The target is the DUF771 domain-containing protein from Lactobacillus: MSTTINLSPLLINEQPLQLLPSLAVKLCDIHEAIVLQALQNKLRKANKEIEGQKWVPIEFQDWKEIFPWLPEKDIMAFLDSLKKKHIIVSSEFSQKSWYSIDYDILNSFLGNK

The starting binder is a nanobody, numbered sequentially along its chain: QVQLQESGGGLVQAGGSLRLSCKASGIAVSRYQTTWYRQAPGKERELVALINRPGETYTVDSVKGRFTISRDNVQNTVYLEMNNLKPEDTAVYYCNAIRTSLNANYWGQGTQVTVSS

All structures and binding effects described here were predicted by computation, not measured in a laboratory.

## Variant 1: Y58K

In the starting design, the first baseline, Y58 in the binder's CDR2 lay against the target's K85 and F109. The Y58K variant was predicted to be a far weaker binder and was discarded. It could not be placed reliably on the target. Lysine probably failed by removing a ring beside F109 and bringing positive charge near K85.

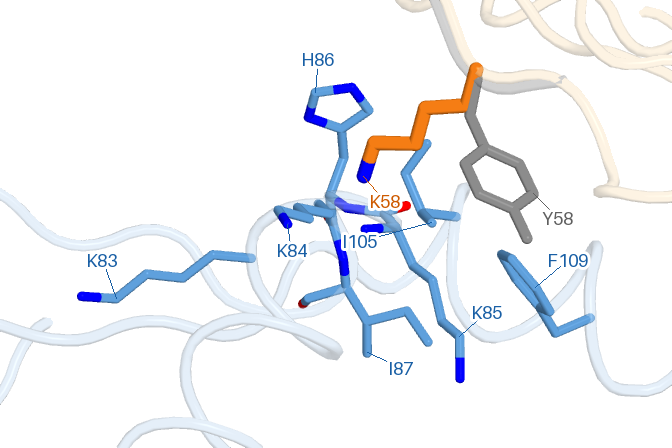
Y58K laid onto the baseline pose near the target's K85 and F109, with the old side chain gray, the new one orange and target residues blue. In every panel, a dashed line is a polar contact in that particular model; the text goes by what most predictions agree on, which may be fewer bonds.

## Variant 2: T100S

T100 in CDR3 hydrogen-bonded to the target's D104 through both backbone and side chain. After T100S, the binder was predicted to hold on more tightly, and this became the baseline. Serine kept those bonds, while the binder's Q33 lost its bond to the D104 backbone. The contacts did not explain the gain, though threonine's methyl group was evidently dispensable.

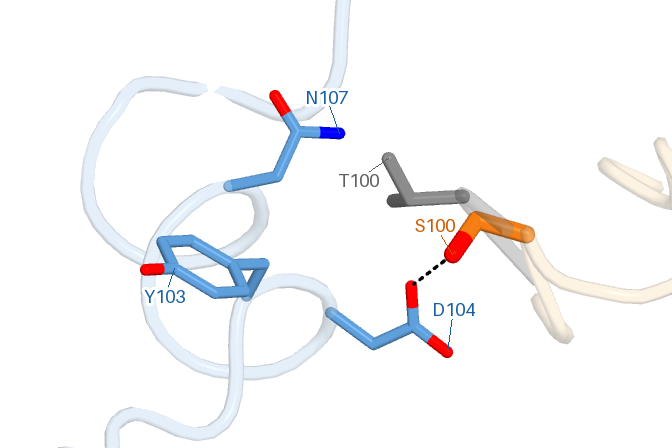
T100S beside the target's Y103, D104 and N107.

## Variant 3: I98H and R99Y

In CDR3, I98 rested against the target's D104 and N112, while R99 only grazed D104. With I98H and R99Y, modelled binding was far weaker, and the pair was dropped. No dependable binding arrangement emerged. Neighboring rings may have crowded the loop, but neither change could be blamed individually.

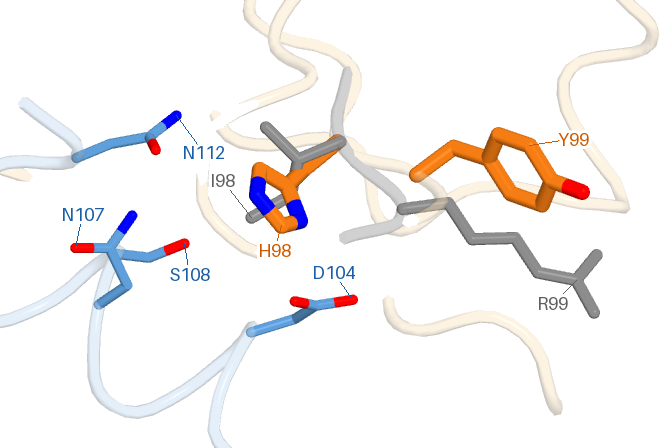
I98H and R99Y laid onto the baseline pose near the target's D104 and N112.

## Variant 4: E56N

E56 in CDR2 leaned on the target's H86. With E56N, the predicted complex was about as stable as before, so the baseline stayed. Asparagine touched H86 too, suggesting that this contact needed neither glutamate's charge nor its length.

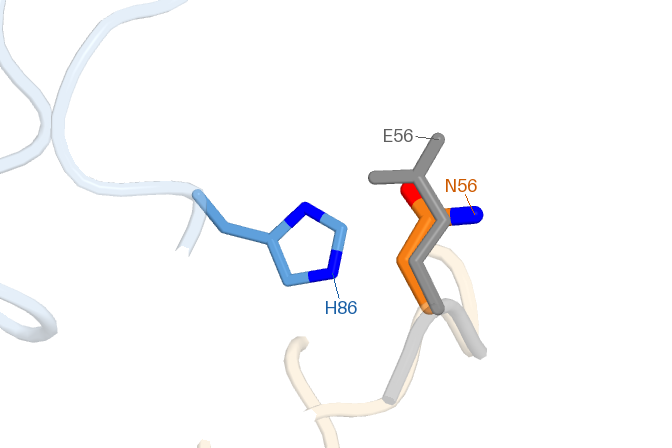
E56N next to the target's H86.

## Variant 5: Y58H

Y58H put a smaller ring in place of the tyrosine lying against the target's K85 and F109. This variant was computed to be a far weaker binder and was set aside. Histidine still reached both residues, and the binder's Q33 regained its bond to D104, but framework residues Y37 and L47 lost their packing against the target's S108. A small, polar ring probably covered this greasy surface poorly.

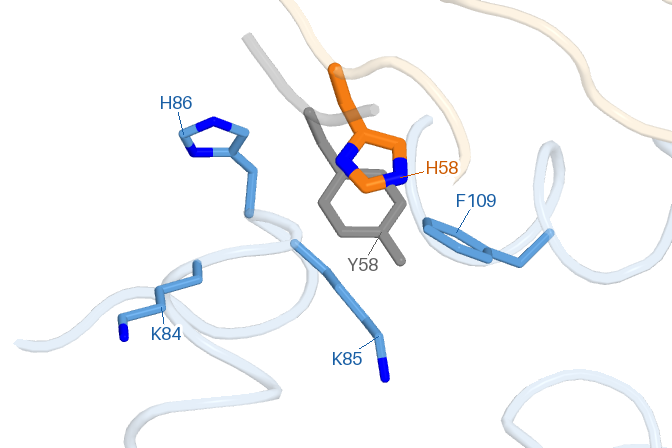
Y58H beside the target's K85 and F109.

## Variant 6: Q33N

Q33 in CDR1 touched the target's I105 and hydrogen-bonded to its backbone and to S108. After Q33N, the predicted grip was tighter, and the change was carried forward. Asparagine gave up those bonds but still touched I105, and the binder's L50 gained contact with the target's F109. The shorter side chain may have let the nonpolar surfaces settle together, outweighing the lost bonds.

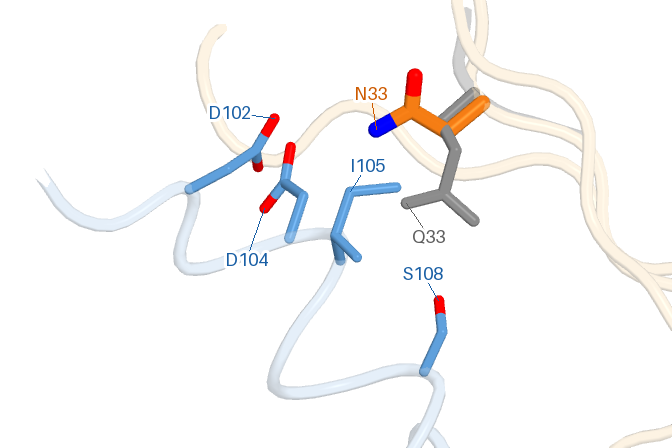
Q33N near the target's D104, I105 and S108.

## Variant 7: Y58D

Y58D replaced the tyrosine against the target's K85 and F109 with a short acid. It was predicted to engage the target far less strongly and was rejected. Its position on the target was uncertain. Although aspartate might in principle pair with K85, opposite charge apparently could not substitute for a broad ring beside F109.

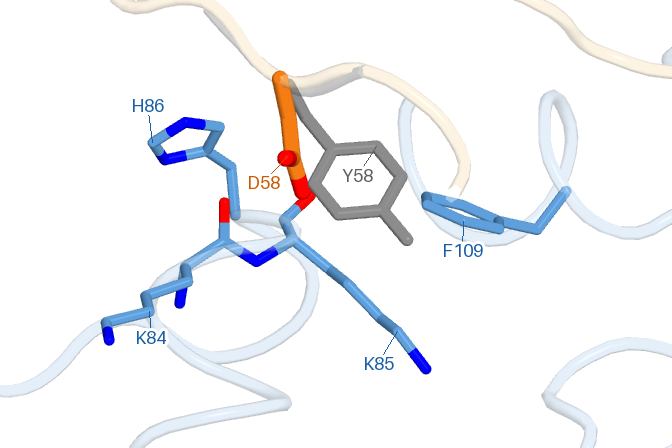
Y58D laid onto the baseline pose near the target's K85 and F109.

## Variant 8: T35N and Y58F

T35 in CDR1 by now only brushed the target's S108, while Y58 lay against K85 and F109. With T35N and Y58F, computed stability was about the same, and neither was kept. N35 hydrogen-bonded to S108 and F58 preserved the ring's contacts, but the binder's N33 left I105 and its N105 lost a bond to the target's N112. The tyrosine hydroxyl seemed unnecessary, although the paired changes could have offset each other.

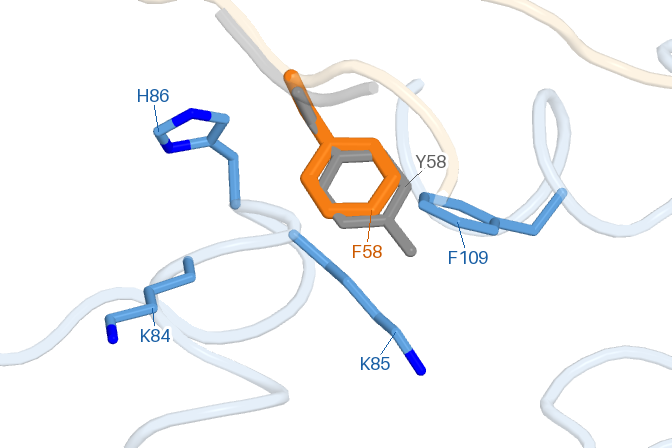
Y58F beside the target's K85 and F109.

## Variant 9: I98V

In this baseline, I98 made only glancing contact with the target's D104, N107, S108 and N112. The I98V variant was predicted to be neither stronger nor weaker, so isoleucine stayed. Valine settled against N112, while the binder's Y37 lost packing on S108 and its N105 lost the bond to N112. Trimming a loosely engaged side chain probably mattered little.

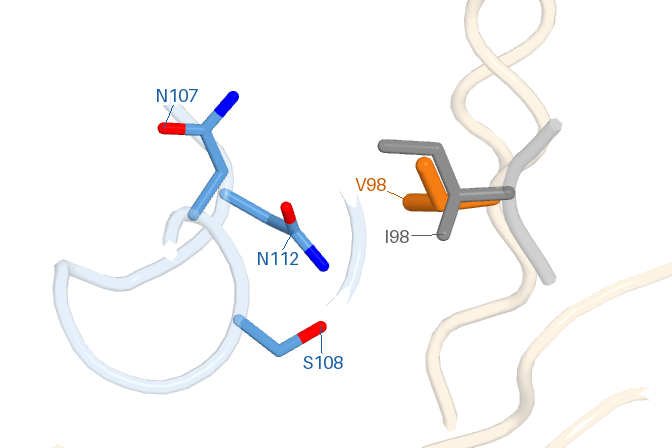
I98V near the target's N107, S108 and N112.

## Variant 10: N96L

N96 in CDR3 hydrogen-bonded to the target's N112. After N96L, the modelled hold was looser, and the change was abandoned. Leucine touched N112 but could not hydrogen-bond through its side chain, and the binder's Y37 and W107 lost contact with the target's G111 and N112, respectively. This polar end of the target seemed to prefer a polar partner.

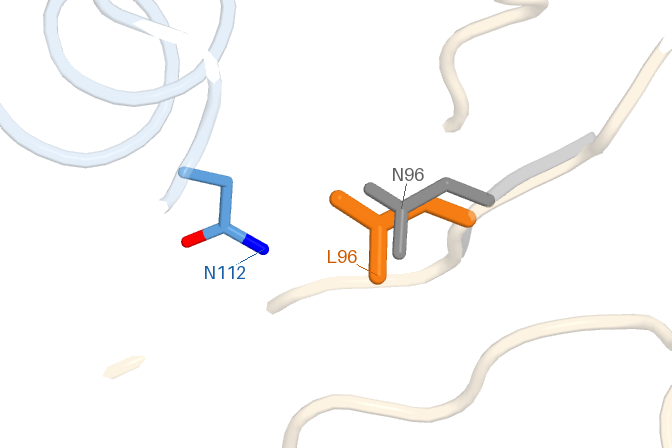
N96L next to the target's N112.

## Variant 11: N52Y

N52 in CDR2 lay just within reach of the target's H86 and I105. The N52Y variant was predicted to engage far less strongly and went no further. No trustworthy model of the complex was obtained. The light original contact may have concealed a space too tight for tyrosine.

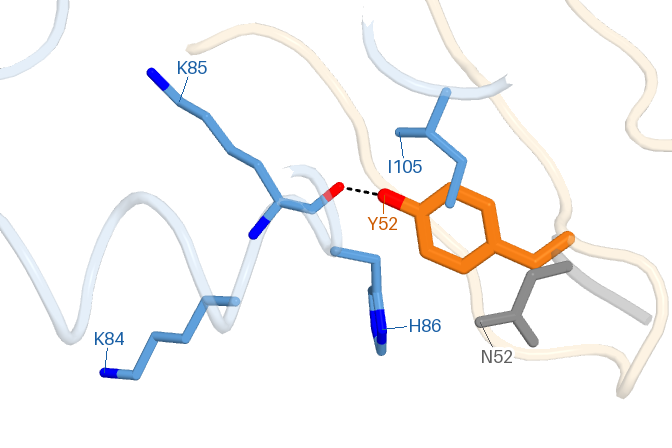
N52Y near the target's H86 and I105.

## Variant 12: E56Q and Y58W

E56 touched the target's H86, and Y58 its K85 and F109. With E56Q and Y58W, the complex was expected to be about as stable, leaving the baseline in place. Both new residues kept the same partners. This fitted the earlier suggestions that charge was optional at 56 and that 58 needed a large, mostly nonpolar ring.

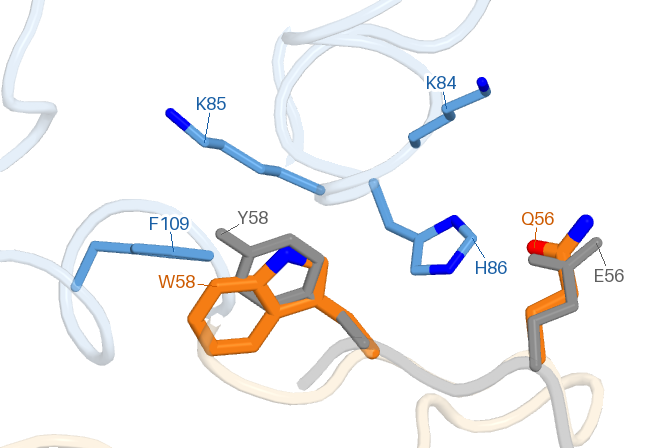
E56Q and Y58W beside the target's K85, H86 and F109.

## Variant 13: L50R

L50 in CDR2 nestled against the target's I105 and F109. The L50R variant was a far weaker binder in the prediction and was not kept. It found no convincing placement. Arginine probably forced a long, charged group into a snug hydrophobic patch.

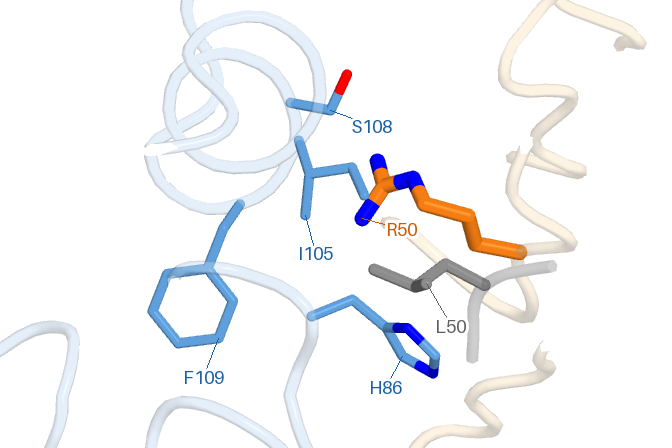
L50R near the target's I105 and F109.

## Variant 14: L50F

L50F exchanged the same leucine, against the target's I105 and F109, for an aromatic residue. The binder was predicted to hold on far more loosely, so leucine remained. Phenylalanine touched both residues and reached the target's H86 as well. Since it was nonpolar too, size or shape was the likelier problem: more contacts did not mean a better fit.

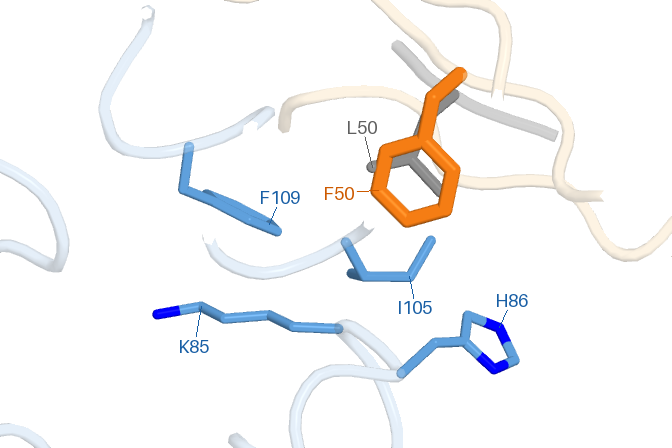
L50F among the target's H86, I105 and F109.

## Variant 15: R99Q

R99 in CDR3 only skimmed the target's D104. The R99Q variant engaged about as strongly in the computation and was not adopted. Glutamine was equally peripheral, and the binder's N105 lost its bond to the target's N112. Despite the nearby acid, arginine's charge apparently contributed little.

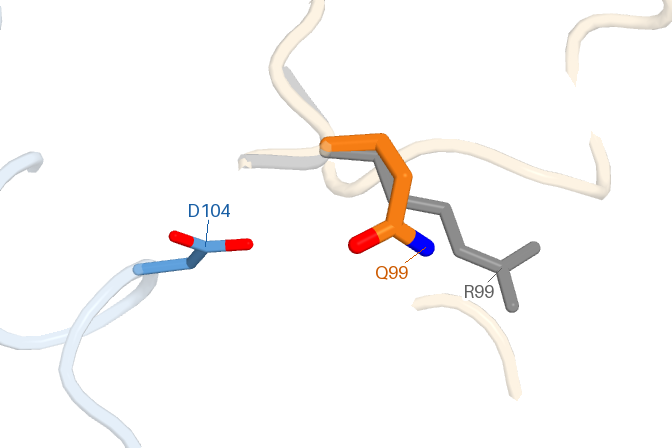
R99Q near the target's D104.

## Variant 16: T57D and I98H

The backbone of T57 in CDR2 hydrogen-bonded to the target's H86, while I98 lightly touched D104, N107, S108 and N112. With T57D and I98H, the predicted complex was more stable, and both entered the baseline.

D57 kept the backbone bond. H98 lay against D104 and N112 and hydrogen-bonded to N112. The binder's N105 switched its bond to the N112 backbone, and Y37 lost packing on S108. Histidine may have suited this polar surface, and aspartate the nearby lysines, but neither was tested alone. Since H98 was tolerated here, variant 3 may have suffered from R99Y or from that particular pairing.

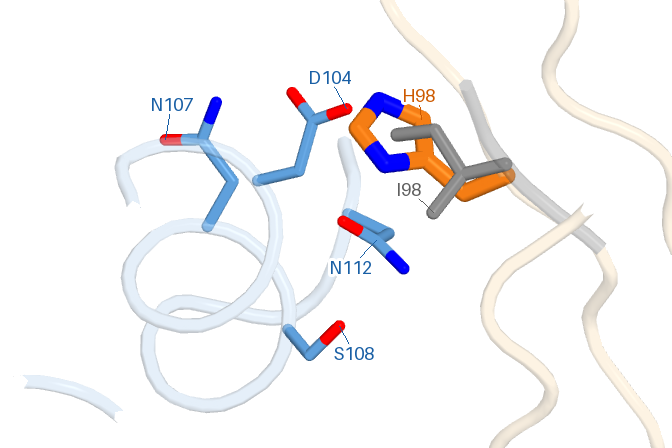
I98H among the target's D104, N107, S108 and N112.

## Variant 17: H98Y

H98 touched the target's D104 and N112 and hydrogen-bonded to the latter. The H98Y variant was predicted to be neither stronger nor weaker, so histidine stayed. Tyrosine touched both residues but bonded to the target's N107 instead, and the binder's N96 lost packing against N112. One polar ring apparently served as well as the other.

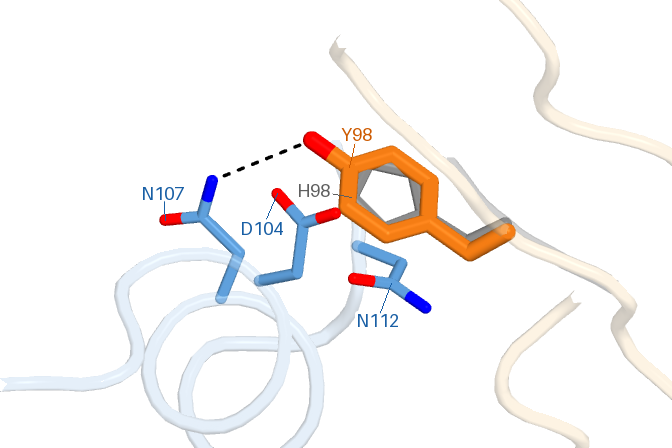
H98Y beside the target's D104, N107 and N112.

## What the predictions favored

The best design carried Q33N, T57D, I98H and T100S. It was predicted to bind far more strongly than the start, with a confidently modelled interface.

Its sequence was: QVQLQESGGGLVQAGGSLRLSCKASGIAVSRYNTTWYRQAPGKERELVALINRPGEDYTVDSVKGRFTISRDNVQNTVYLEMNNLKPEDTAVYYCNAHRSSLNANYWGQGTQVTVSS

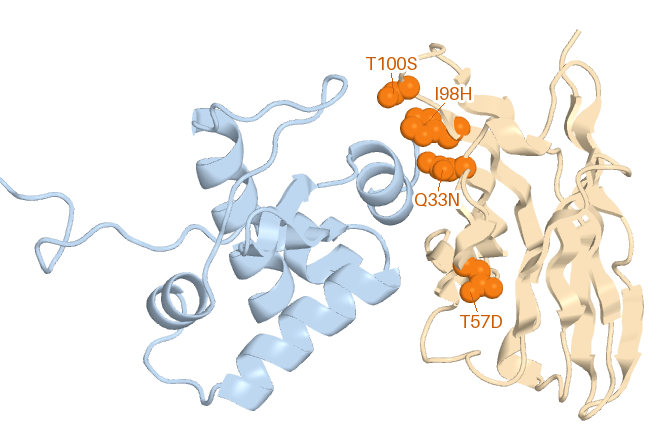
The final complex, with the target pale blue, the binder pale orange and side chains differing from the start as orange spheres.

Around the target's I105 and F109, the predictions favored a close, largely nonpolar fit: leucine at binder position 50, a large aromatic at 58 that also reached K85, and asparagine over glutamine at 33. Framework residues Y37, L47 and W107 supported the interface from S108 to N112.

The polar edges suited hydrogen-bonding partners: serine at binder position 100 for the target's D104, and asparagine at 96 for its N112, aided by the binder's N105. A polar ring at 98 fitted between these target residues, though its benefit was never separated from that of D57, whose backbone held the target's H86. Charge seemed optional at binder positions 56 and 99.

The predictions argued against charged residues or histidine at 58, arginine or phenylalanine at 50, tyrosine at 52, leucine at 96, and H98 combined with Y99.